# Designing a minibinder against CinA

Our target is the damage-inducible protein CinA from Alphaproteobacteria.

Target sequence: MKAEELLLLARAHGFHLATAESCTGGMVGASITKIPGSSDVYLGGFVTYSNKAKETLLSVPSSCLEMHGAVSQQTALAMAAGCSASFDDCLAVSITGVAGPGGGTAAKPVGLVYIATAMGMTHEVKRFLFSGGRDEVRQQACEQALASLGRHILAHL

Starting binder: MDDLKIEITFPGKLTKEQMKKVSDILFEAASKYLEERDEKPEEGEEDSVRQEIDGNKITIEIR

The predicted pose of the binder on its target:
């Protein structure tokens, strides 16, 4: 789903949106805000590139990061939930992953990305293994974050 | 079947806080199951855990 389509959908159905980004570095928020009138539905976002930022800004528990790491289903959910709660249970999306070219392991290879949505206690976490280099991983993650927001709205009309 | 769907309905009297605690426990269990499943996504594929709460019902879907 393109950002323009997402904004029309959110506006038509009364959703407010927020973003919690790590490996995408603000690309999702930028894709939304480049569309004129996006402020009608887009509340804002966080770029929590470090574990400390995730803890401080999104209330991700230190134990979650210690036990599961920053790139995990549990951390992605905690990021999205923290983001949603910061804006009175808005529809939030989070993105955390290994964009590369370094930083991958056998368990968490380059291209591994978790994307979560949360609104109150309704949530979803998806796990992706994207192909390509750093730029391609980040771009695919951005596209799937927009799609995840759209999927939530369509499932809850 | 390839997917797993679990629905749990509680008789009344769970508070919002108790419901959240139960849902967090169930989501963590589903997440661990997905991470430990024999089949992992290949490049360009995806899997997911989705949770919804509707009244006293918790639905968890693993794909």
């Amino acid at each position: 789903m393109k950002a323009e389509e997402l904004l029309l959908l959110a506006r038509a159905h009364g959703f407010h949106l927020a973003t919690a980004e790590s490996c995408t570095g603000g690309m999702v928020g930028a894709s939304i805000t480049k569309i004129p009138g996006s402020s009608d539905v887009y509340l804002g976002g966080f770029v929590t590139y470090s574990n400390k930022a995730k803890e401080t800004l999104l209330s991700v528990p230190s134990s979650c990061l210690e036990m599961h790491g920053a790139v995990s289903q549990q951390t992605a959910l905690a990021m999205a939930a923290g983001c949603s709660a910061s804006f009175d249970d808005c529809l939030a999306v989070s993105i955390t992953g290994v964009a590369g070219p370094g930083g991958g392991t056998a368990a968490k290879p380059v291209g591994l990305v978790y994307i979560a949505t949360a609104m109150g206690m309704t949530h979803e976490v998806k796990r992706f293994l994207f192909s390509g280099g750093r730029d391609e991983v980040r771009q695919q993650a951005c596209e799937q974050a927009l799609a995840s927001l759209g999927r939530h709205i369509l499932a809850h009309l | 079947m390839d997917d797993l769907k679990i629905e749990i309905t509680f008789p009344g009297k769970l508070t919002k806080e108790q419901m959240k605690k139960v849902s967090d426990i169930l989501f963590e269990a589903a997440s661990k199951y997905l991470e430990e499943r024999d089949e992992k996504p290949e490049e360009g594929e995806e899997d997911s855990v989705r949770q919804e709460i509707d009244g006293n019902k918790i639905t968890i879907e693993i794909r």

Every effect on binding described here, like every structure, comes from computation rather than experiment.

## Lys20 to Ala, Glu35 to Ser, Gly44 to Ala

This mutant ranks lower than the starting design, our baseline. In the baseline's helix, Lys20 rests against the target's Met121 and Glu35 grazes its Gln73 and Gln74, while Gly44, in the binder's second strand, pairs backbones with target Leu129. The mutant cannot be placed reliably on CinA, so we cannot tell which contact matters.

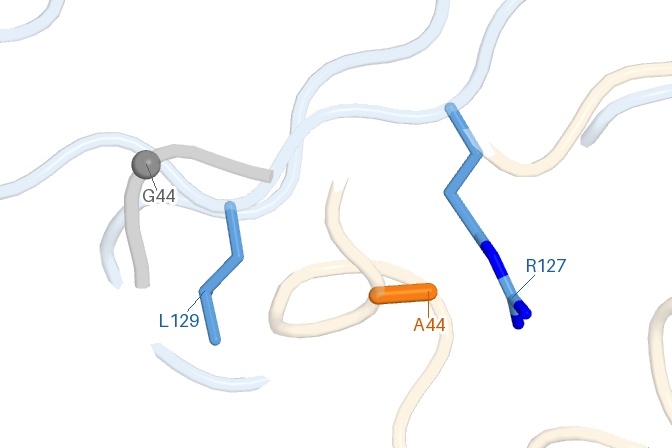
Gly44 to Ala, overlaid on the baseline pose near target Arg127 and Leu129, with the old side chain gray, the new orange and target residues blue. Only one of the repeated predictions is pictured each time, with dashes for its possible hydrogen bonds; the text counts only contacts that most of the models share.

## Lys16 to Leu, Lys20 to Leu

Together, these mutations are predicted to be damaging. Both helix lysines lie by the target's Met121, Lys16 only marginally. Leucine might seem a natural partner for methionine, but no trustworthy pose emerges to explain the result.

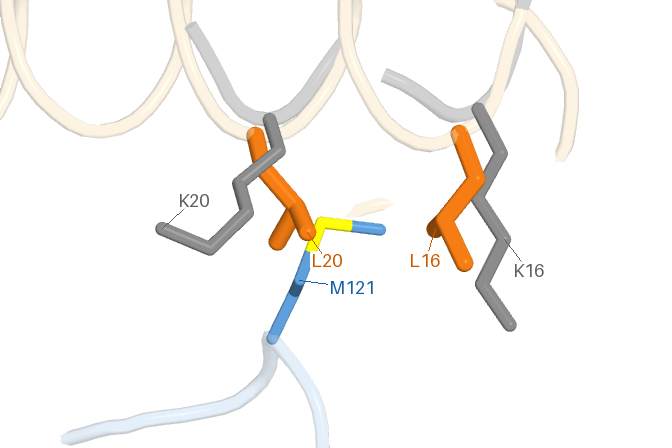
Lys16 to Leu and Lys20 to Leu, overlaid on the baseline pose beside target Met121.

## Val49 to Thr, Gln51 to His

The pair ranks lower. In the baseline, these strand residues form backbone hydrogen bonds with the target's Val125 and His123 respectively, and Gln51 also bonds to and leans on His123. With the mutant's placement uncertain, its new contacts are unknown.

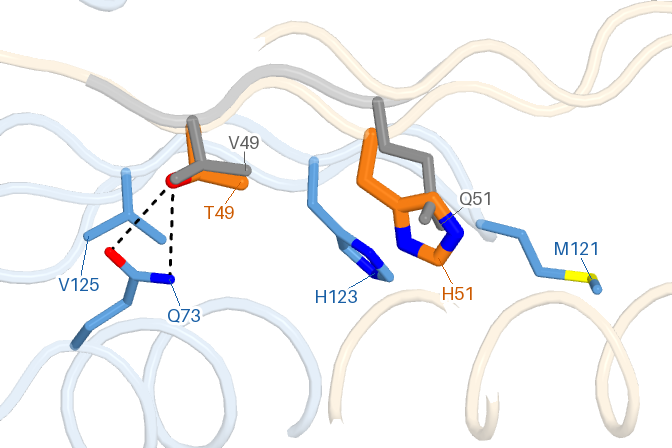
Val49 to Thr and Gln51 to His, with target Gln73, Met121, His123 and Val125.

## Glu28 to Gly, Glu43 to Pro

This combination is predicted to be tolerated, and the baseline stays. Helix position 28 gives up its contact with the target's Gln74, while the loop proline keeps target Leu129 but releases Ser131. Neither lost contact seems essential.

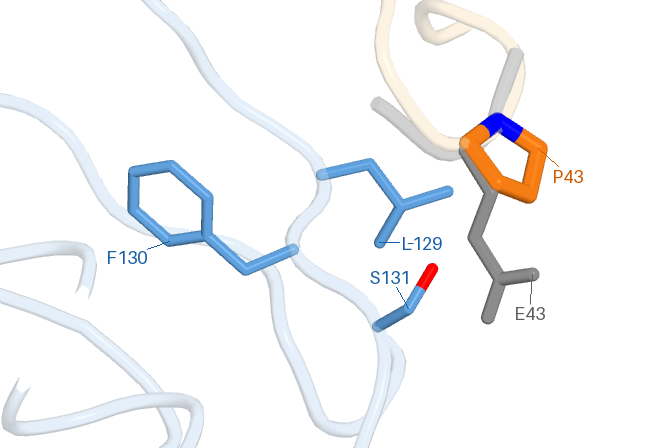
Glu43 to Pro, with target Leu129, Phe130 and Ser131.

## Glu35 to Asp, Glu52 to Asp

Shortening both acids leaves the ranking about level, so neither is kept. In the helix, Asp35 gains a salt bridge to the target's Arg127. In the strand, Asp52 hydrogen-bonds to target Thr122 and His156 but loses glutamate's packing against them. Gains and losses may cancel.

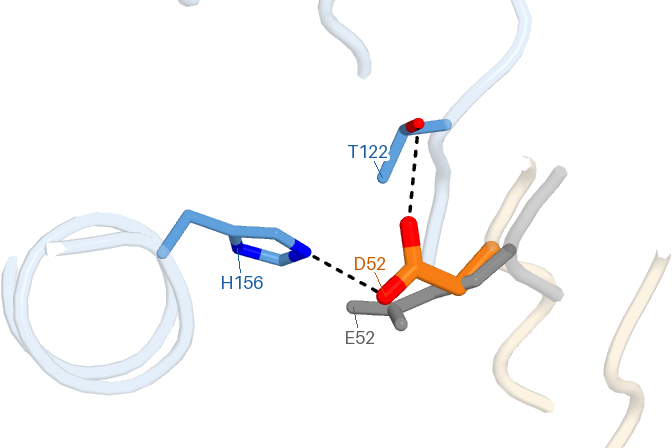
Glu52 to Asp, with target Thr122 and His156.

## Glu28 to Leu, Glu46 to Ala

The mutant ranks alongside the baseline without replacing it. Leu28 only brushes the target's Gln74. Ala46, in the strand, still touches target Lys126 and Phe128 but cannot form the salt bridge to Lys126, and the binder's Gly44 loses its backbone bond. This end of the strand appears forgiving.

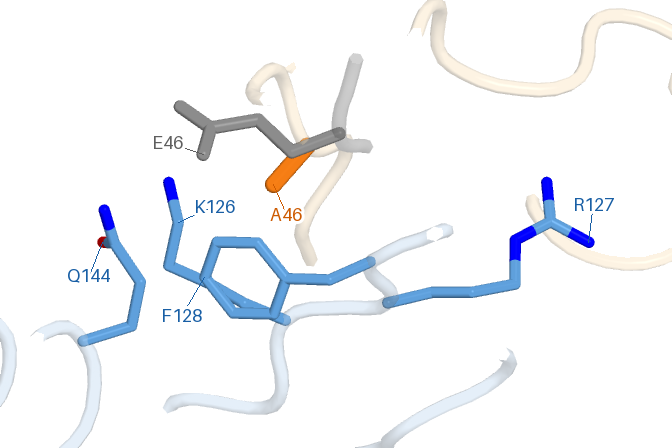
Glu46 to Ala, with target Lys126, Arg127, Phe128 and Gln144.

## Ser31 to Pro, Leu34 to Phe, Glu43 to Trp

These three are predicted to be damaging. In the baseline, Ser31 hydrogen-bonds to the target's Gln73, Leu34 hardly reaches CinA, and Glu43 lies against target Leu129 and Ser131. The mutant has no dependable pose. Proline may disrupt the helix, though either aromatic could also be responsible.

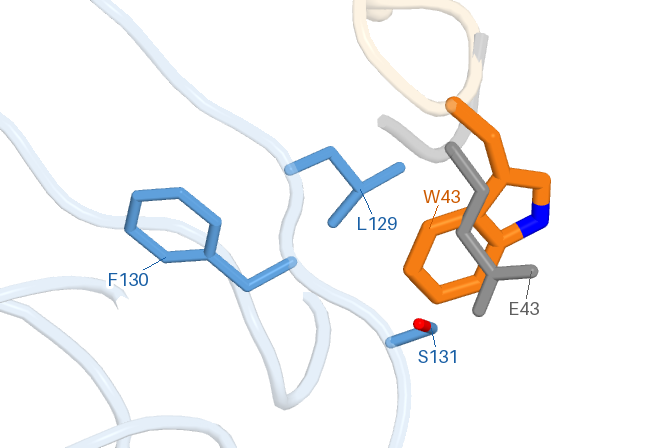
Glu43 to Trp, with target Leu129, Phe130 and Ser131.

## Val49 to Ile, Asp54 to Glu

This mutant ranks higher and becomes the baseline. Position 49 keeps its backbone pairing with the target's Val125, and position 54, further along the strand, makes no lasting contact before or after. Isoleucine suits strands and adds nonpolar bulk, but the contacts do not explain the gain, and neither mutation can claim it alone.

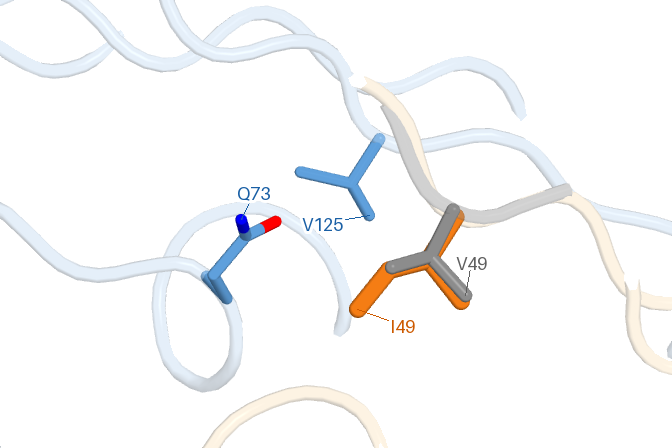
Val49 to Ile, with target Gln73 and Val125.

## Asp38 to Arg

Reversing this loop charge is predicted to be advantageous, and we carry it forward. Asp38 has a salt bridge and a backbone hydrogen bond to the target's Arg127; Arg38 loses both and lies against that arginine despite their like charges.

So local charge does not explain the gain. Elsewhere, the binder's Gln51 acquires a hydrogen bond to the backbone of target Met121 and its Glu52 leaves target Thr122, suggesting that the strand settles differently.

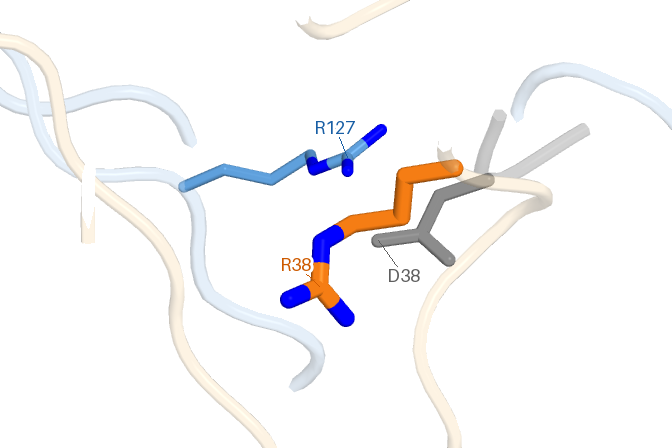
Asp38 to Arg, with target Arg127.

## Lys20 to Gly, Ser31 to Gly

With two glycines, the design ranks far lower. The helix nearly loses touch with the target's Met121 and Gln73 at these positions, and the binder's Phe27 and Gln51 stop packing against target Gln74 and His123 respectively. Missing side chains and a more flexible helix are both plausible causes.

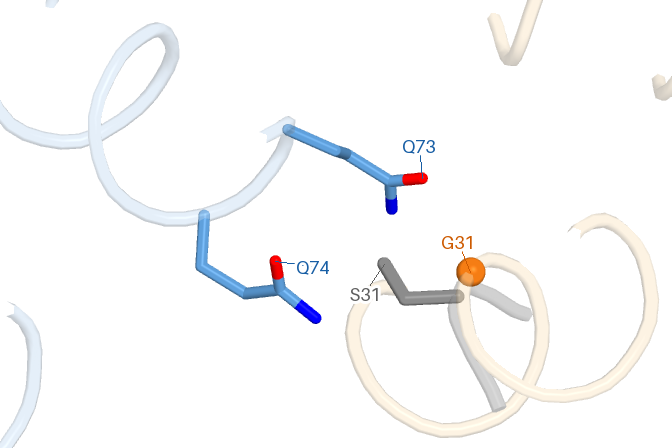
Ser31 to Gly, with target Gln73 and Gln74.

## Glu46 to Val

Valine here is predicted to be tolerated, though it is not adopted. It stays against the target's Phe128 while losing both packing and the salt bridge with Lys126. Because this mutation comes alone, it is clearer evidence that the bridge is dispensable.

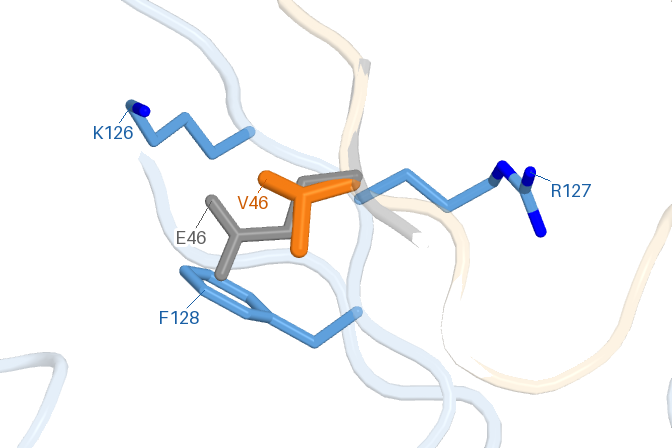
Glu46 to Val, with target Lys126, Arg127 and Phe128.

## Lys40 to Trp

Tryptophan in this loop is predicted to be severely damaging. Lys40 has no stable partner, whereas Trp40 meets the target's Pro109, Leu112 and Arg127. But look at the cost: Arg38 loses its packing with target Arg127, Gly44 its bond to target Leu129, and Gln51 its bond to target Met121. Fitting the bulky ring probably displaces the existing interface.

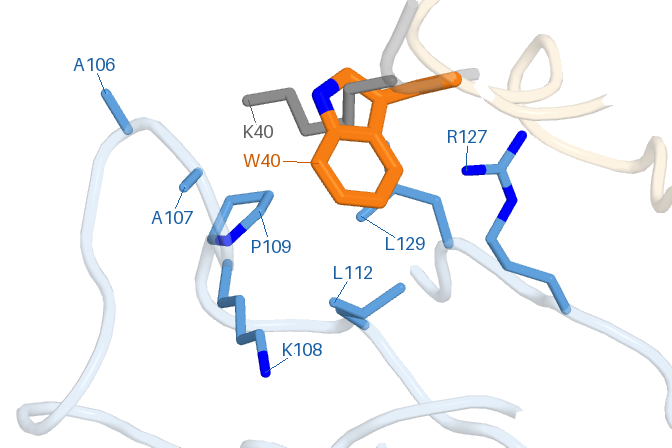
Lys40 to Trp, with target Pro109, Leu112, Arg127 and Leu129.

## Glu35 to Tyr, Ile53 to Ser

This pair ranks much lower. Tyr35 trades a hydrogen bond to the target's Gln74 for glancing contacts, and Ser53, in the strand, scarcely reaches the target Met121 that isoleucine covers. The binder's Phe27 and Arg38 also lose packing. Removing a hydrophobic partner for methionine may contribute, but the two effects cannot be separated.

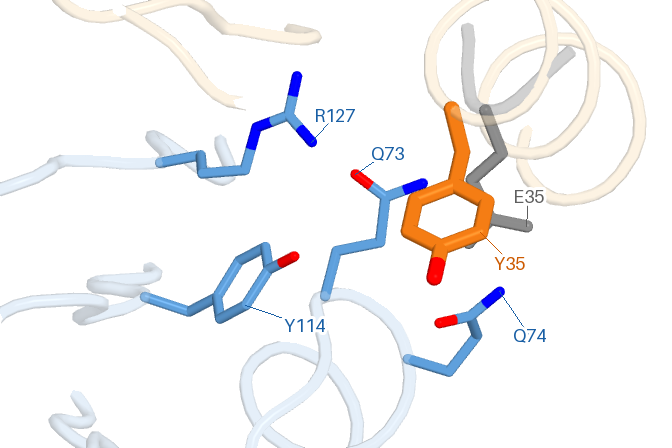
Glu35 to Tyr, with target Gln73, Gln74, Tyr114 and Arg127.

## Ser48 to Thr

Threonine leaves the ranking essentially unchanged, so serine stays. This strand position already touches the target's Lys126, and now adds a hydrogen bond to it and contact with target Glu124. The binder's Arg50 gains a salt bridge to Glu124 but approaches the target's positive Arg151. Extra polar contacts need not bring a net benefit.

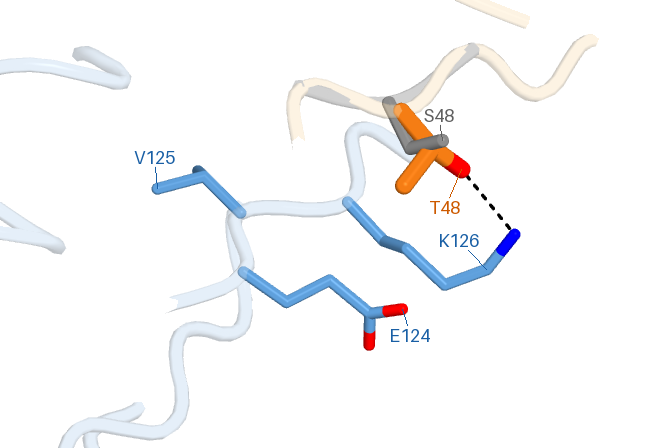
Ser48 to Thr, with target Glu124, Val125 and Lys126.

## Lys20 to Tyr, Gln51 to Met

The combination is predicted to be damaging. Tyr20 preserves contact with the target's Met121. Met51 retains backbone pairing and packing with target His123 but lacks glutamine's hydrogen bonds to His123 and Met121. That loss need not be the cause, since either new side chain might simply fit less well.

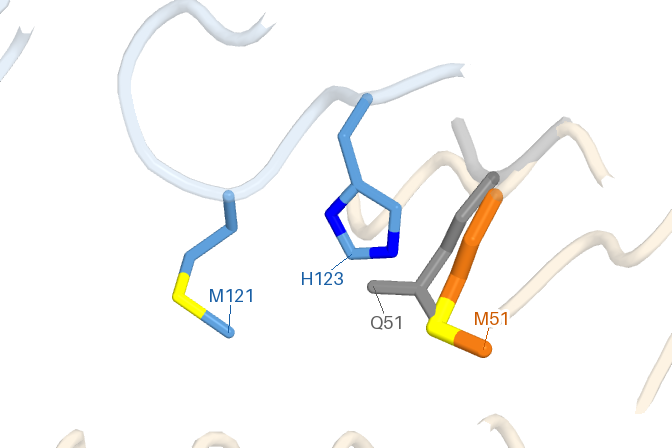
Gln51 to Met, with target Met121 and His123.

## Ser31 to Val, Glu43 to Pro, Gln51 to Ile

This mutant ranks higher, and all three mutations enter the baseline. Val31 sits against the target's Gln73 without the earlier hydrogen bond, and Pro43 only skims target Leu129 and Ser131. Ile51 keeps its pairing and packing with target His123 while shedding the same bonds as methionine, so those appear optional.

Meanwhile, the binder's Glu45 and Ile53 gain backbone hydrogen bonds to target Leu129 and Thr122 respectively. Beta-branched isoleucine may steady the strand, although the credit belongs to the trio.

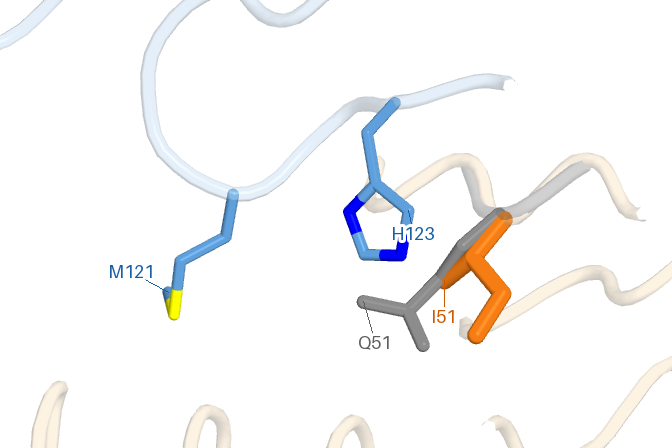
Gln51 to Ile, with target Met121 and His123.

## Val31 to Ala, Glu46 to Met, Glu52 to Asp

These mutations rank lower than the new baseline. Ala31 retreats from the target's Gln73, and Asp52 keeps a hydrogen bond to target His156 but loses its packing. Met46 lies along target Arg127 to Leu129 and pairs backbones with Arg127, while the binder's Glu45 loses its Arg127 salt bridge and Leu129 bond. The combined losses seem to outweigh the gains.

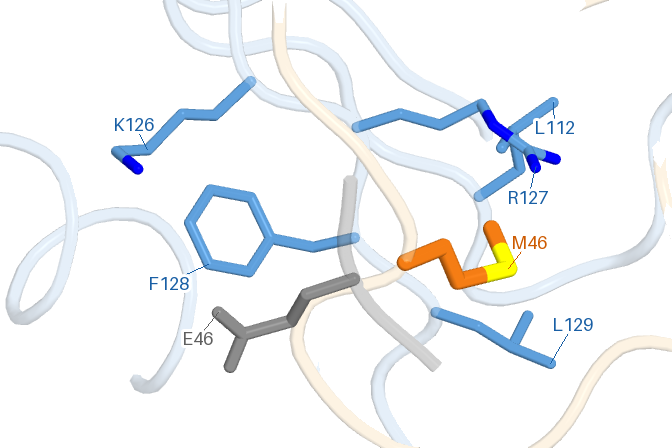
Glu46 to Met, with target Leu112 and Lys126 through Leu129.

## Glu39 to Pro, Glu46 to Val, Arg50 to Lys

This set is predicted to be tolerated, leaving the baseline in place. Loop position 39 goes from no stable contact to grazing the target's Arg127. Val46 touches target Lys126 and Phe128 without the salt bridge, and Lys50 takes arginine's place against target Glu124. Nearby, the binder's Pro41 gains packing and Gly44 loses its backbone bond, perhaps an even exchange.

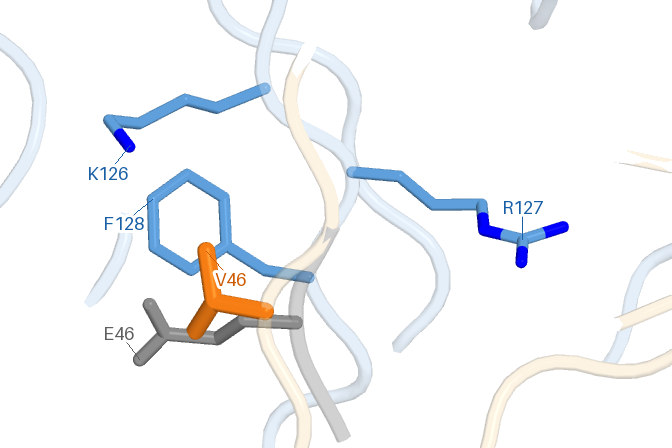
Glu46 to Val, with target Lys126, Arg127 and Phe128.

## What CinA wants from a binder

The best design ranks far higher than the start and carries Ser31 to Val, Asp38 to Arg, Glu43 to Pro, Val49 to Ile, Gln51 to Ile and Asp54 to Glu.

Final binder: MDDLKIEITFPGKLTKEQMKKVSDILFEAAVKYLEERREKPEPGEEDSIRIEIEGNKITIEIR

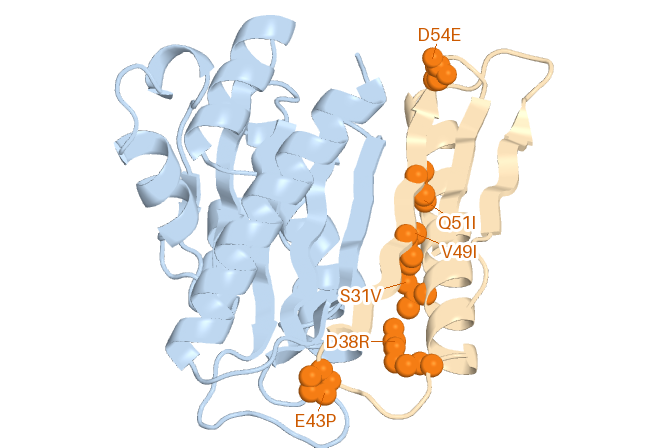
The final complex, with the target pale blue, the binder pale orange and the changed side chains as orange spheres.

The predictions favor a binder strand, positions 44 to 53, whose backbone bonds along the target from Thr122 to Leu129. Isoleucine appears well suited to binder positions 49 and 51, opposite target Val125 and His123, though each arrives with other mutations. The binder's Met19, Lys20 and Ile53 offer nonpolar surface to target Met121, and its Glu52 reaches target His156. Position 46 accepts small hydrophobic residues in place of an acid.

On the helix, the favored design lays aromatic Phe27 across the target's Gln73, Gln74, Leu77 and Val125, with compact Val31 against target Gln73. In the loop, arginine is preferred to aspartate at 38, despite the target's nearby Arg127.

The predictions argue against tryptophan at 40 and, from combined mutations only, against replacing Lys20, putting glycine or proline at 31, or shrinking Ile53 to serine. Overall, they favor preserving the strand pairing and helix packing over simply adding salt bridges or bulk.